A phenylalanine on a loop of the target, an MmcQ/YjbR family DNA-binding protein from an Acidobacteriota bacterium, offered its ring to the helix, loop and strands of a 78-residue minibinder.

Target sequence: MGGSRFHEPMGGCSGRRALRHTAYQAGLTTRHGEVQDLLRDLPGILEKPLWGGLTYRYRDRVVFVLTRRARSILLEMKLTEFEADAALRLPGVRPHSFTRLARTGWIGLSITATTPLSRVSDLVDRSYELRVESSSPI

Starting binder: MVITVKATLNHFTDEDSILLEAIGLFADQGFDVNDDADSVKIYTKTFDDGSQIVWVYFYDDDGNEIFRAEFEYNPEEQ

Predicted starting complex, target first:
Amino acid sequence: MGGSRFHEPMGGCSGRRALRHTAYQAGLTTRHGEVQDLLRDLPGILEKPLWGGLTYRYRDRVVFVLTRRARSILLEMKLTEFEADAALRLPGVRPHSFTRLARTGWIGLSITATTPLSRVSDLVDRSYELRVESSSPI
Amino acid sequence: MVITVKATLNHFTDEDSILLEAIGLFADQGFDVNDDADSVKIYTKTFDDGSQIVWVYFYDDDGNEIFRAEFEYNPEEQ
């Protein structure tokens, strides 16, 4: 897709370029809120800030990290090693950038306005079940 | 020179959460742990009153320590 991209100085006279940047960021903001709502609705999940993003914790364990990037949203989560390997076949899924975390099943999902929310929800549900299931009862 | 951060945490329970917290704190200060660090070691000391200090040491691929995080956990801060 050869859509509009930021490739000129911001100080130009084009109000159309500023409007497309604003519209793109508004769309990304909407998607970010949709993902936040999905995560907040999970039983026992508490949202807490971290630098530039949000953590979602179950009984003090980090289950998700949600970070807004310039052109996407990054959602980090843990799966089993087998499930993480399988998930890498899905668009926008990568191993976690830190090798130690990637080896234990952490992945990153890059989300844009066109990413199906069902893909987000499916992965989120699997990761939540894993982290809740491994928690000690309180 | 080792870049060092310190923080107080009210809740943390496992190594993955400690790692994610440390990575986030360095990112807050403009350092990209994911890009620069190859390995990590985590040490915990528990005191008689139940408080803990957790140290997280990040190393580059040559084995040099490059980042260090120190977390305090006080169980009465819930």

That residue was the target's Phe98. Beside it, the binder's first helix lay across target Val62, Val65, Leu101 and Trp106, with basic side chains around the edges. All structures and changes in binding described here were computed, not measured. Substituted residues always belong to the binder, and the partners they touch to the target.

## Design 1: Thr13, Ile23, Asn34

The substitutions were Thr13 to Ser, Ile23 to Val and Asn34 to Asp. Thr13, in a loop, had rested on target Asp60, helical Ile23 on Phe98, and loop residue Asn34 on Ser97 and Phe98. The set was expected to weaken the complex. Ser13 only grazed the target, and Asp34 lost Ser97, although it and Val23 still met Phe98. Thinner packing may explain the loss.

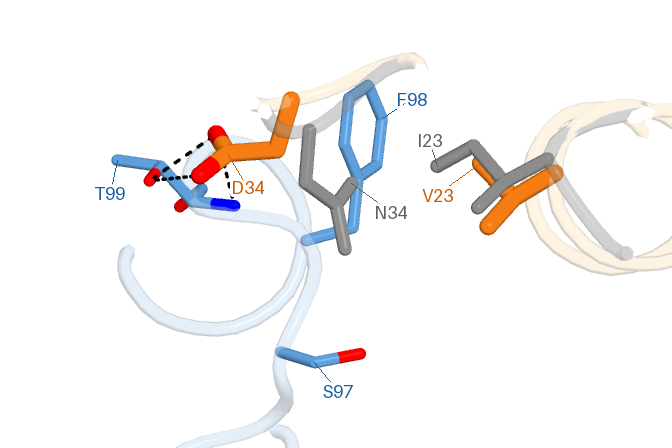
Asn34 to Asp and Ile23 to Val near target Ser97, Phe98 and Thr99, with old side chains gray, new ones orange and target residues blue. Only one of the repeated predictions is pictured each time, with dashes for its possible hydrogen bonds; a bond that most other predictions lack is treated as absent in the text.

## Design 2: Asp16, Gly24, Val40

Asp16 went to Glu, Gly24 to Gln and Val40 to Ile. From the helix, Asp16 had paired with target Lys78, hydrogen-bonded to Trp106 and touched Leu101. Gly24 had skimmed Leu50 and Trp51, while Val40, on the second strand, lay against Phe98 and Arg100. This was probably a much weaker binder than the start, and it had no reliable pose. Glutamate keeps the charge, but its extra length may have spoiled a close polar fit.

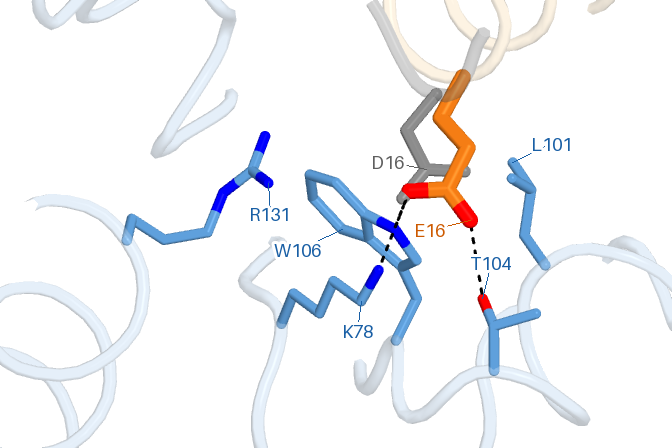
Asp16 to Glu beside target Lys78, Leu101 and Trp106.

## Design 3: Leu19, Leu20, Glu21

Along the helix, Leu19 became Tyr, Leu20 became Lys and Glu21 became Leu. Leu19 had touched target Arg100 and Leu101, Leu20 had filled the Val62, Val65, Leu101 and Trp106 patch, and Glu21 had paired with Arg57. The modelled association deteriorated sharply, leaving no trustworthy placement. Burying lysine's charge in that greasy patch was a likely cost.

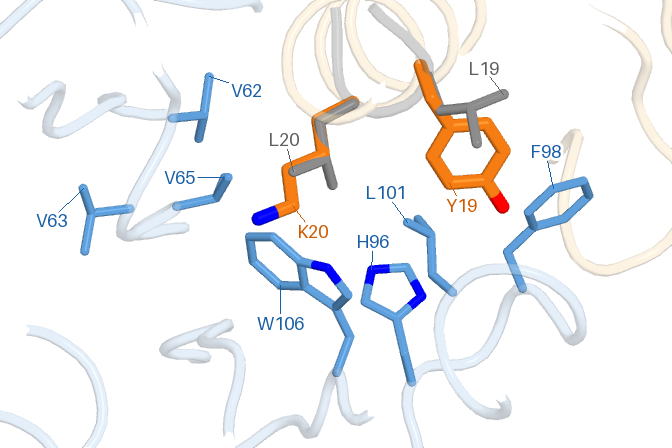
Leu20 to Lys and Leu19 to Tyr, overlaid on the earlier pose near target Val62, Val65, Leu101 and Trp106.

## Design 4: Glu21, Ala27, Asp28

Here the helix carried Glu21 to Ser, Ala27 to Phe and Asp28 to Glu. Glu21 had bridged to target Arg57; the other two had leaned on Trp51, Asp28 with a hydrogen bond. Predicted affinity stood about level with the start, which remained the best design so far. The bridge and hydrogen bond vanished, Phe27 found no lasting partner, and binder His11 left Asp60. Glu28 still touched Trp51, however, and binder Ala7 gained Trp51 while Phe12 gained Arg57 and Val62, perhaps compensating.

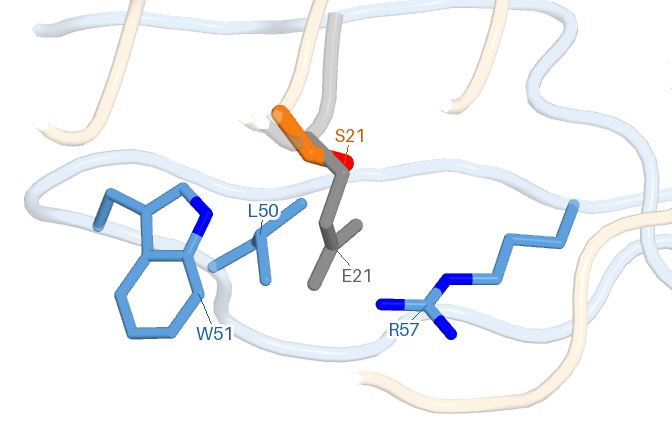
Glu21 to Ser near target Leu50, Trp51 and Arg57.

## Design 5: Ser17, Leu19, Ile42

Ser17 was changed to Ala, Leu19 to Val and Ile42 to Val. Helical Ser17 had hydrogen-bonded to the backbone of target Val62, Leu19 had covered Arg100 and Leu101, and Ile42, on the second strand, had just reached Arg100. The binder was expected to bind far less tightly, and its position became uncertain. Losing the serine hydroxyl and shortening a packing side chain could both have contributed.

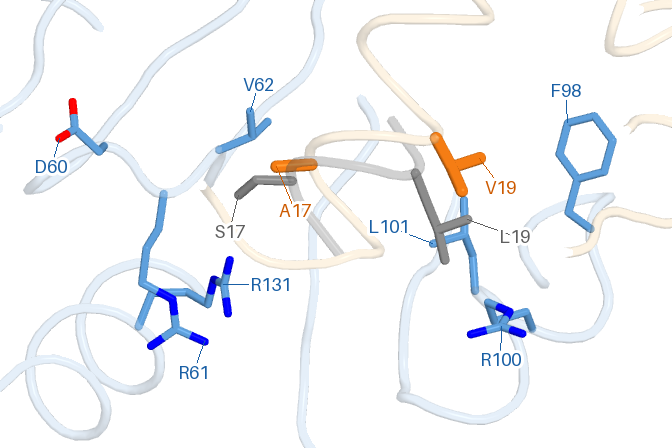
Ser17 to Ala and Leu19 to Val near target Val62, Arg100 and Leu101.

## Design 6: Thr13, Asp14, Leu20

This design combined Thr13 to Glu, Asp14 to Trp and Leu20 to Phe. In the loop, Thr13 had touched target Asp60, and Asp14 had lain on Arg61 while pairing with Arg131; Leu20 had occupied the hydrophobic patch. It badly underperformed the start in predicted binding, with no dependable pose. The loop had lost an acid facing arginines and gained one facing an aspartate, both plausibly unfavorable. The phenylalanine could not be judged separately.

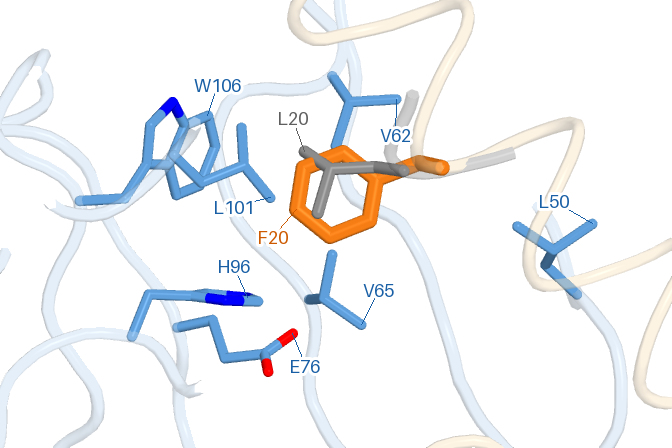
Leu20 to Phe among target Val62, Val65, Leu101 and Trp106.

## Design 7: Phe12, Asp16, Leu19

Phe12 went to Ile, Asp16 to Tyr and Leu19 to Asn. Loop residue Phe12 had no regular partner, whereas Asp16 had held target Lys78 and Trp106, and Leu19 had met Arg100 and Leu101. These changes were expected to weaken the complex greatly, and no convincing arrangement emerged. Tyrosine cannot replace the salt bridge, and asparagine probably made a poor neighbor for Leu101.

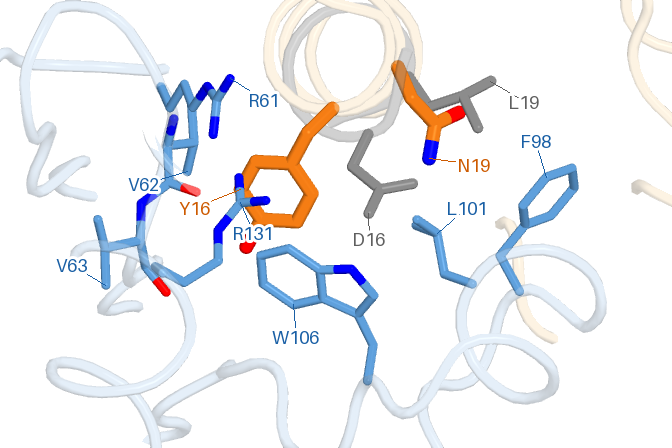
Asp16 to Tyr and Leu19 to Asn, overlaid on the earlier pose near target Val62, Leu101 and Trp106.

## Design 8: Asp14, Asn34, Phe58

The substitutions were Asp14 to Tyr, Asn34 to Ala and Phe58 to Leu. Asp14 had engaged target Arg61 and Arg131, Asn34 had touched Ser97 and Phe98, and Phe58 had reached Phe98 from the binder's third strand. The result was probably a far weaker binder, without a settled pose. I suspect the lost charge pair, the reduced cover for Phe98, or both.

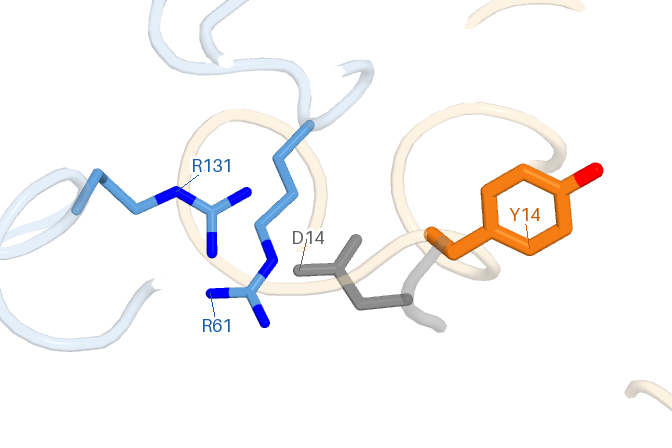
Asp14 to Tyr, overlaid on the earlier pose beside target Arg61 and Arg131.

## Design 9: Ala27, Ala37, Ser39

Ala27 became Met, Ala37 became Glu and Ser39 became Lys. Ala27 had sat on target Trp51, while Ala37 and Ser39, in a loop and the second strand, had brushed Phe98. The modelled association deteriorated. Glu37 reached Thr99 and paired with Arg103, but neither Met27 nor Lys39 held a contact. Despite some new helix packing, binder Glu15 and Val40 lost Arg100, and Asn34 lost Ser97. Lysine may have been unwelcome near those arginines.

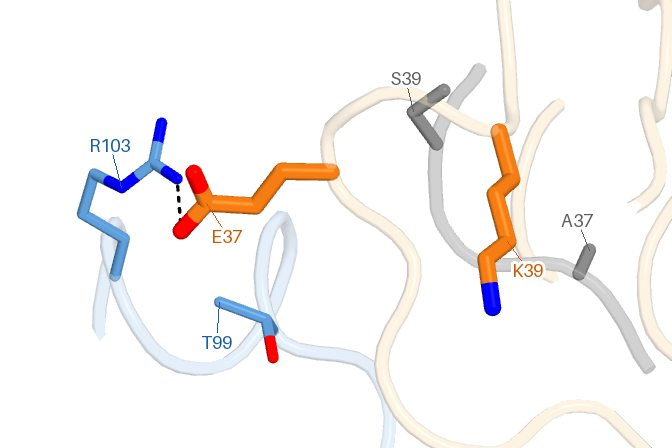
Ala37 to Glu and Ser39 to Lys near target Thr99 and Arg103, with the old binder overlaid on the new pose.

## Design 10: Asp16, Glu21, Asp28

The helix took Asp16 to Leu, Glu21 to Val and Asp28 to Gln. These acids had bonded to target Lys78 and Trp106, to Arg57, and to Trp51, respectively. Predicted affinity fell far below the start, and no pose was credible. Since design 4 had tolerated other changes at 21 and 28, suspicion fell mainly on the loss of Asp16.

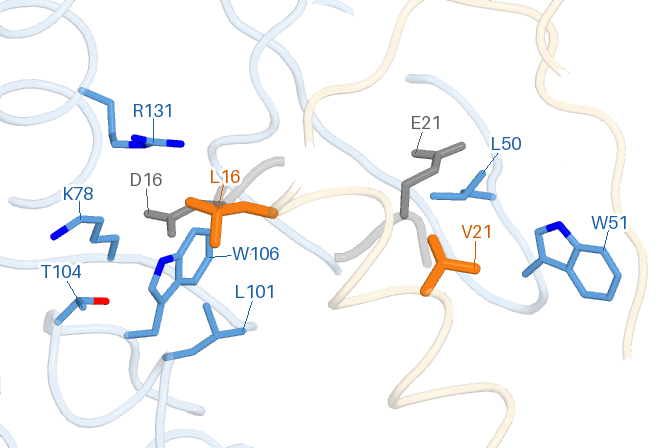
Asp16 to Leu and Glu21 to Val near target Trp51, Lys78 and Trp106.

## Design 11: Leu20, Asn34, Val40

Leu20 was changed to Phe, Asn34 to Ser and Val40 to Ala. Leu20 had sat in the hydrophobic patch, Asn34 against target Ser97 and Phe98, and Val40 against Phe98 and Arg100. The binder was expected to bind more tightly, and it became the best design so far. Phe20 kept the leucine's partners and added His96, Ser34 kept the asparagine's, and Ala40 drew back to a light touch. The ring may have filled the patch better, though credit could not be divided. In hindsight, design 6 probably suffered from its loop substitutions.

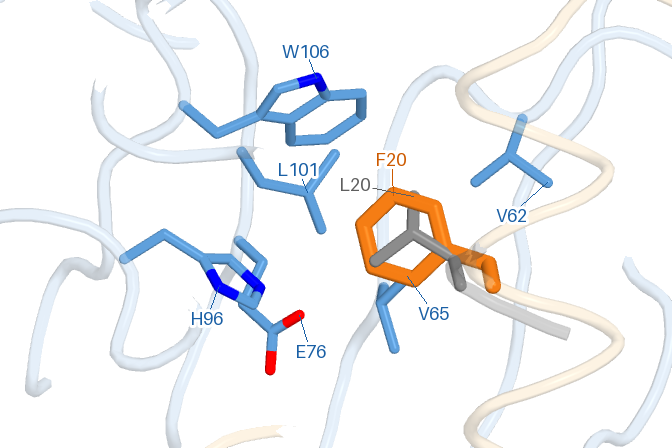
Leu20 to Phe among target Val62, Val65, His96, Leu101 and Trp106.

## Design 12: Leu19, Ser34, Asp38

On this new background came Leu19 to Ile, Ser34 to Leu and Asp38 to Asn. Leu19 had touched target Arg100 and Leu101, Ser34 had met Ser97 and Phe98, and Asp38, on the second strand, had paired with Arg103. The variant greatly underperformed the best design so far in predicted binding. Ile19 added Phe98 and Asn38 hydrogen-bonded to Thr99, but the Arg103 bridge disappeared and Leu34 lost Ser97. Binder Thr13 and Ile23 also disengaged, suggesting that lost charge or added bulk had shifted the fit.

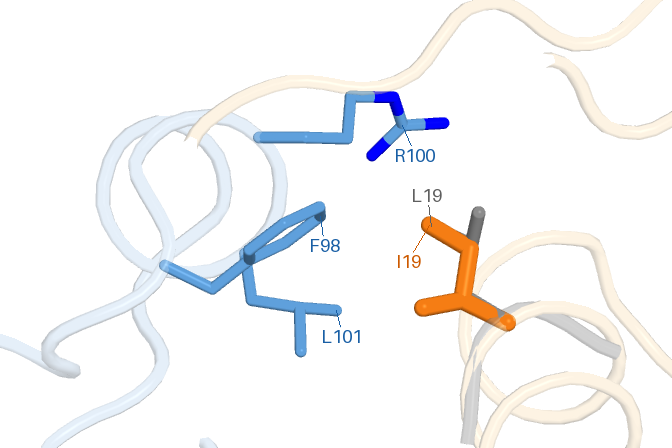
Leu19 to Ile beside target Phe98, Arg100 and Leu101.

## Design 13: Glu15, Phe20, Ser34

Glu15 went to Tyr, Phe20 to Thr and Ser34 to Met. Helical Glu15 had paired with target Arg100, Phe20 had filled the hydrophobic patch, and Ser34 had adjoined Ser97 and Phe98. A much weaker complex was expected, and the binder could not be placed reliably. Threonine probably left the patch underfilled, on top of the missing salt bridge.

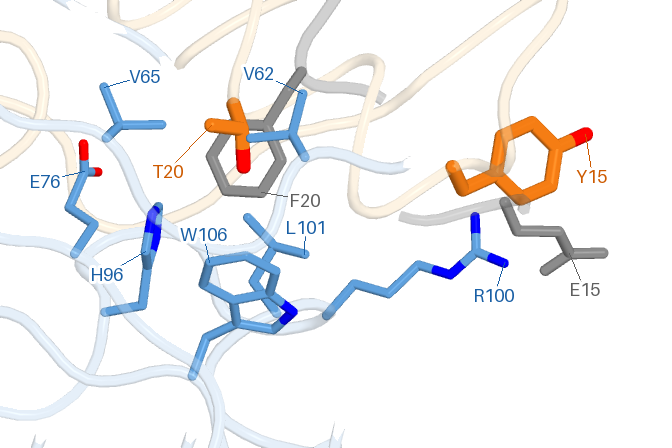
Phe20 to Thr and Glu15 to Tyr near target Val62, Val65, Arg100 and Trp106.

## Design 14: His11, Ile23, Asp38

The substitutions were His11 to Arg, Ile23 to Gln and Asp38 to Tyr. Loop residue His11 had hydrogen-bonded to target Lys48 and touched Asp60, Ile23 had lain on Phe98, and Asp38 had bridged to Arg103. This was probably a far weaker binder than the best design so far, again lacking a clear pose. Arginine near a lysine, a polar amide against Phe98 and the lost acid were all plausible costs.

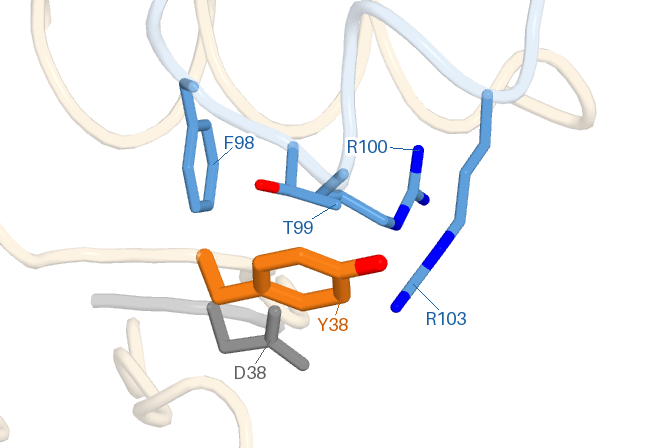
Asp38 to Tyr, overlaid on the earlier pose near target Thr99, Arg100 and Arg103.

## Design 15: His11, Thr13, Asp14

Within one loop, His11 became Tyr, Thr13 became Glu and Asp14 became Gln. His11 had met target Lys48 and Asp60, Thr13 had bonded to the Asp60 backbone and touched Arg61, and Asp14 had paired with Arg131. The modelled association deteriorated severely, with no secure placement. As in design 6, moving the acid from 14 to 13 probably traded attraction for repulsion.

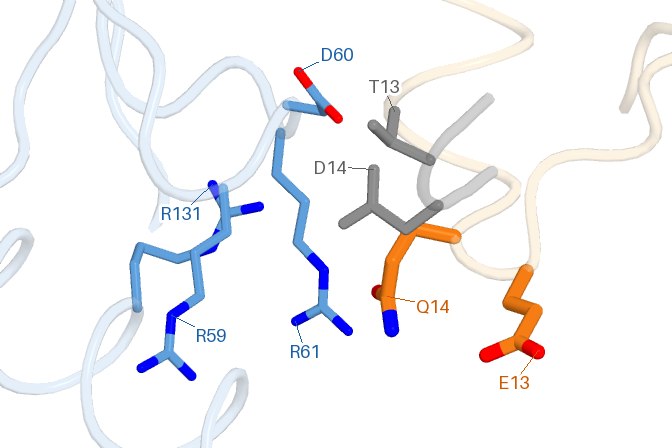
Asp14 to Gln and Thr13 to Glu beside target Asp60, Arg61 and Arg131.

## Design 16: Asn10, Ile23, Ser39

Asn10 was changed to Asp, Ile23 to Met and Ser39 to Asp. Loop residue Asn10 had no consistent partner, Ile23 had rested on target Phe98, and Ser39 had only skirted Phe98, Arg100 and Arg103. Predicted affinity rose above the best design so far, and these substitutions were carried forward. Asp39 paired with Arg100 and Arg103, and the backbone of binder Ala40 bonded to Arg100. Met23 kept Phe98, while Asp10 remained free. Charge complementarity at 39 was the likeliest explanation, consistent with the lysine in design 9.

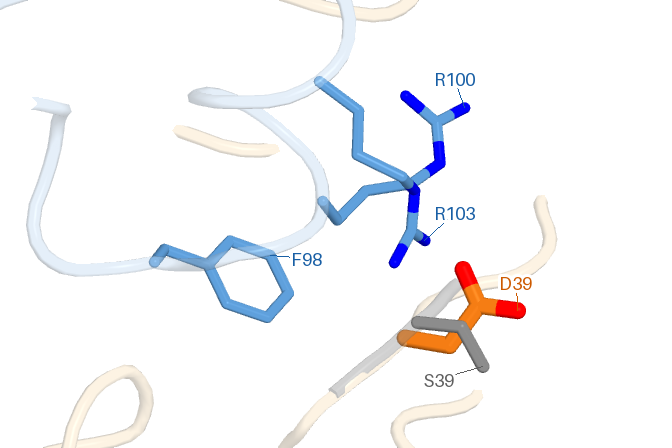
Ser39 to Asp near target Phe98, Arg100 and Arg103.

## Design 17: Phe12, Leu19, Asp28

Phe12 went to Val, Leu19 to Ile and Asp28 to Lys. Phe12 had no stable contact, Leu19 had touched target Arg100 and Leu101, and Asp28 had lain against Trp51. The binder was expected to bind more tightly still, and the set was kept. Ile19 added Phe98, binder Asp16 gained a bridge to Arg100, Lys28 stayed on Trp51, and Val12 remained unengaged. Ile19 had made the same contacts in design 12, so that loss more likely arose at 34 or 38; whether it drove this gain was unresolved.

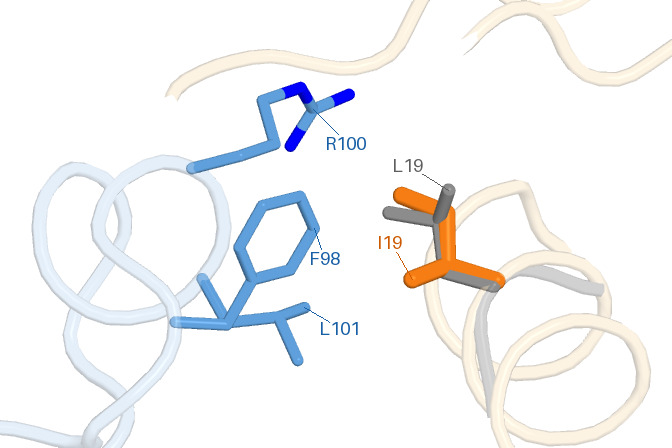
Leu19 to Ile against target Phe98, Arg100 and Leu101.

## What the target wants

Design 17 was the overall best, combining the substitutions of designs 11, 16 and 17. It was predicted to bind far better than the start, with a confidently modelled interface in which binder Asp10 now paired with target Lys48.

Final binder: MVITVKATLDHVTDEDSIIFEAMGLFAKQGFDVSDDADDAKIYTKTFDDGSQIVWVYFYDDDGNEIFRAEFEYNPEEQ

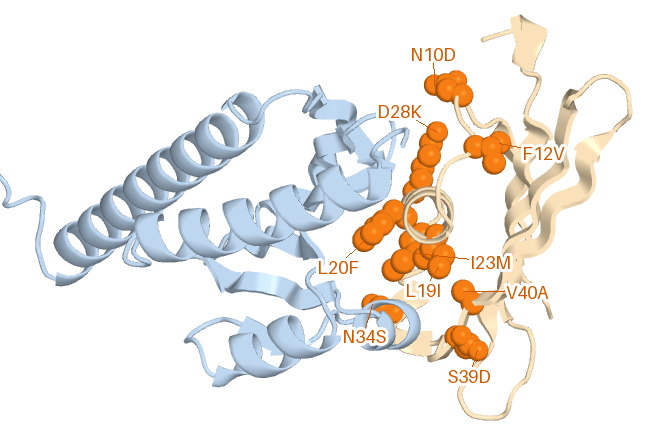
The whole final complex, with the target pale blue, the binder pale orange and side chains that differ from the start as orange spheres.

The predictions favored a hydrophobic core ringed by acids, although substitutions always came in groups, so single-position preferences remain inferences. Binder position 20 suited a large nonpolar side chain, notably Phe, against target Val62, Val65, Leu101 and Trp106. Target Phe98 was best enclosed by binder Ile19, Met23 and Phe58, with small Ser34 and Ala40 alongside.

Around that core, the models favored binder Asp16 facing target Lys78 and Trp106, Asp14 facing Arg131, and Glu15, Asp38 and Asp39 facing Arg100 or Arg103, with Ser17 bonded to the Val62 backbone. Positions 21 and 28 looked more forgiving. The predictions argued against replacing Asp14, Asp16 or Asp38, and against Glu at 13, Lys at 39, long hydrophobic side chains at 34, or polar ones at 19, 20 and 23.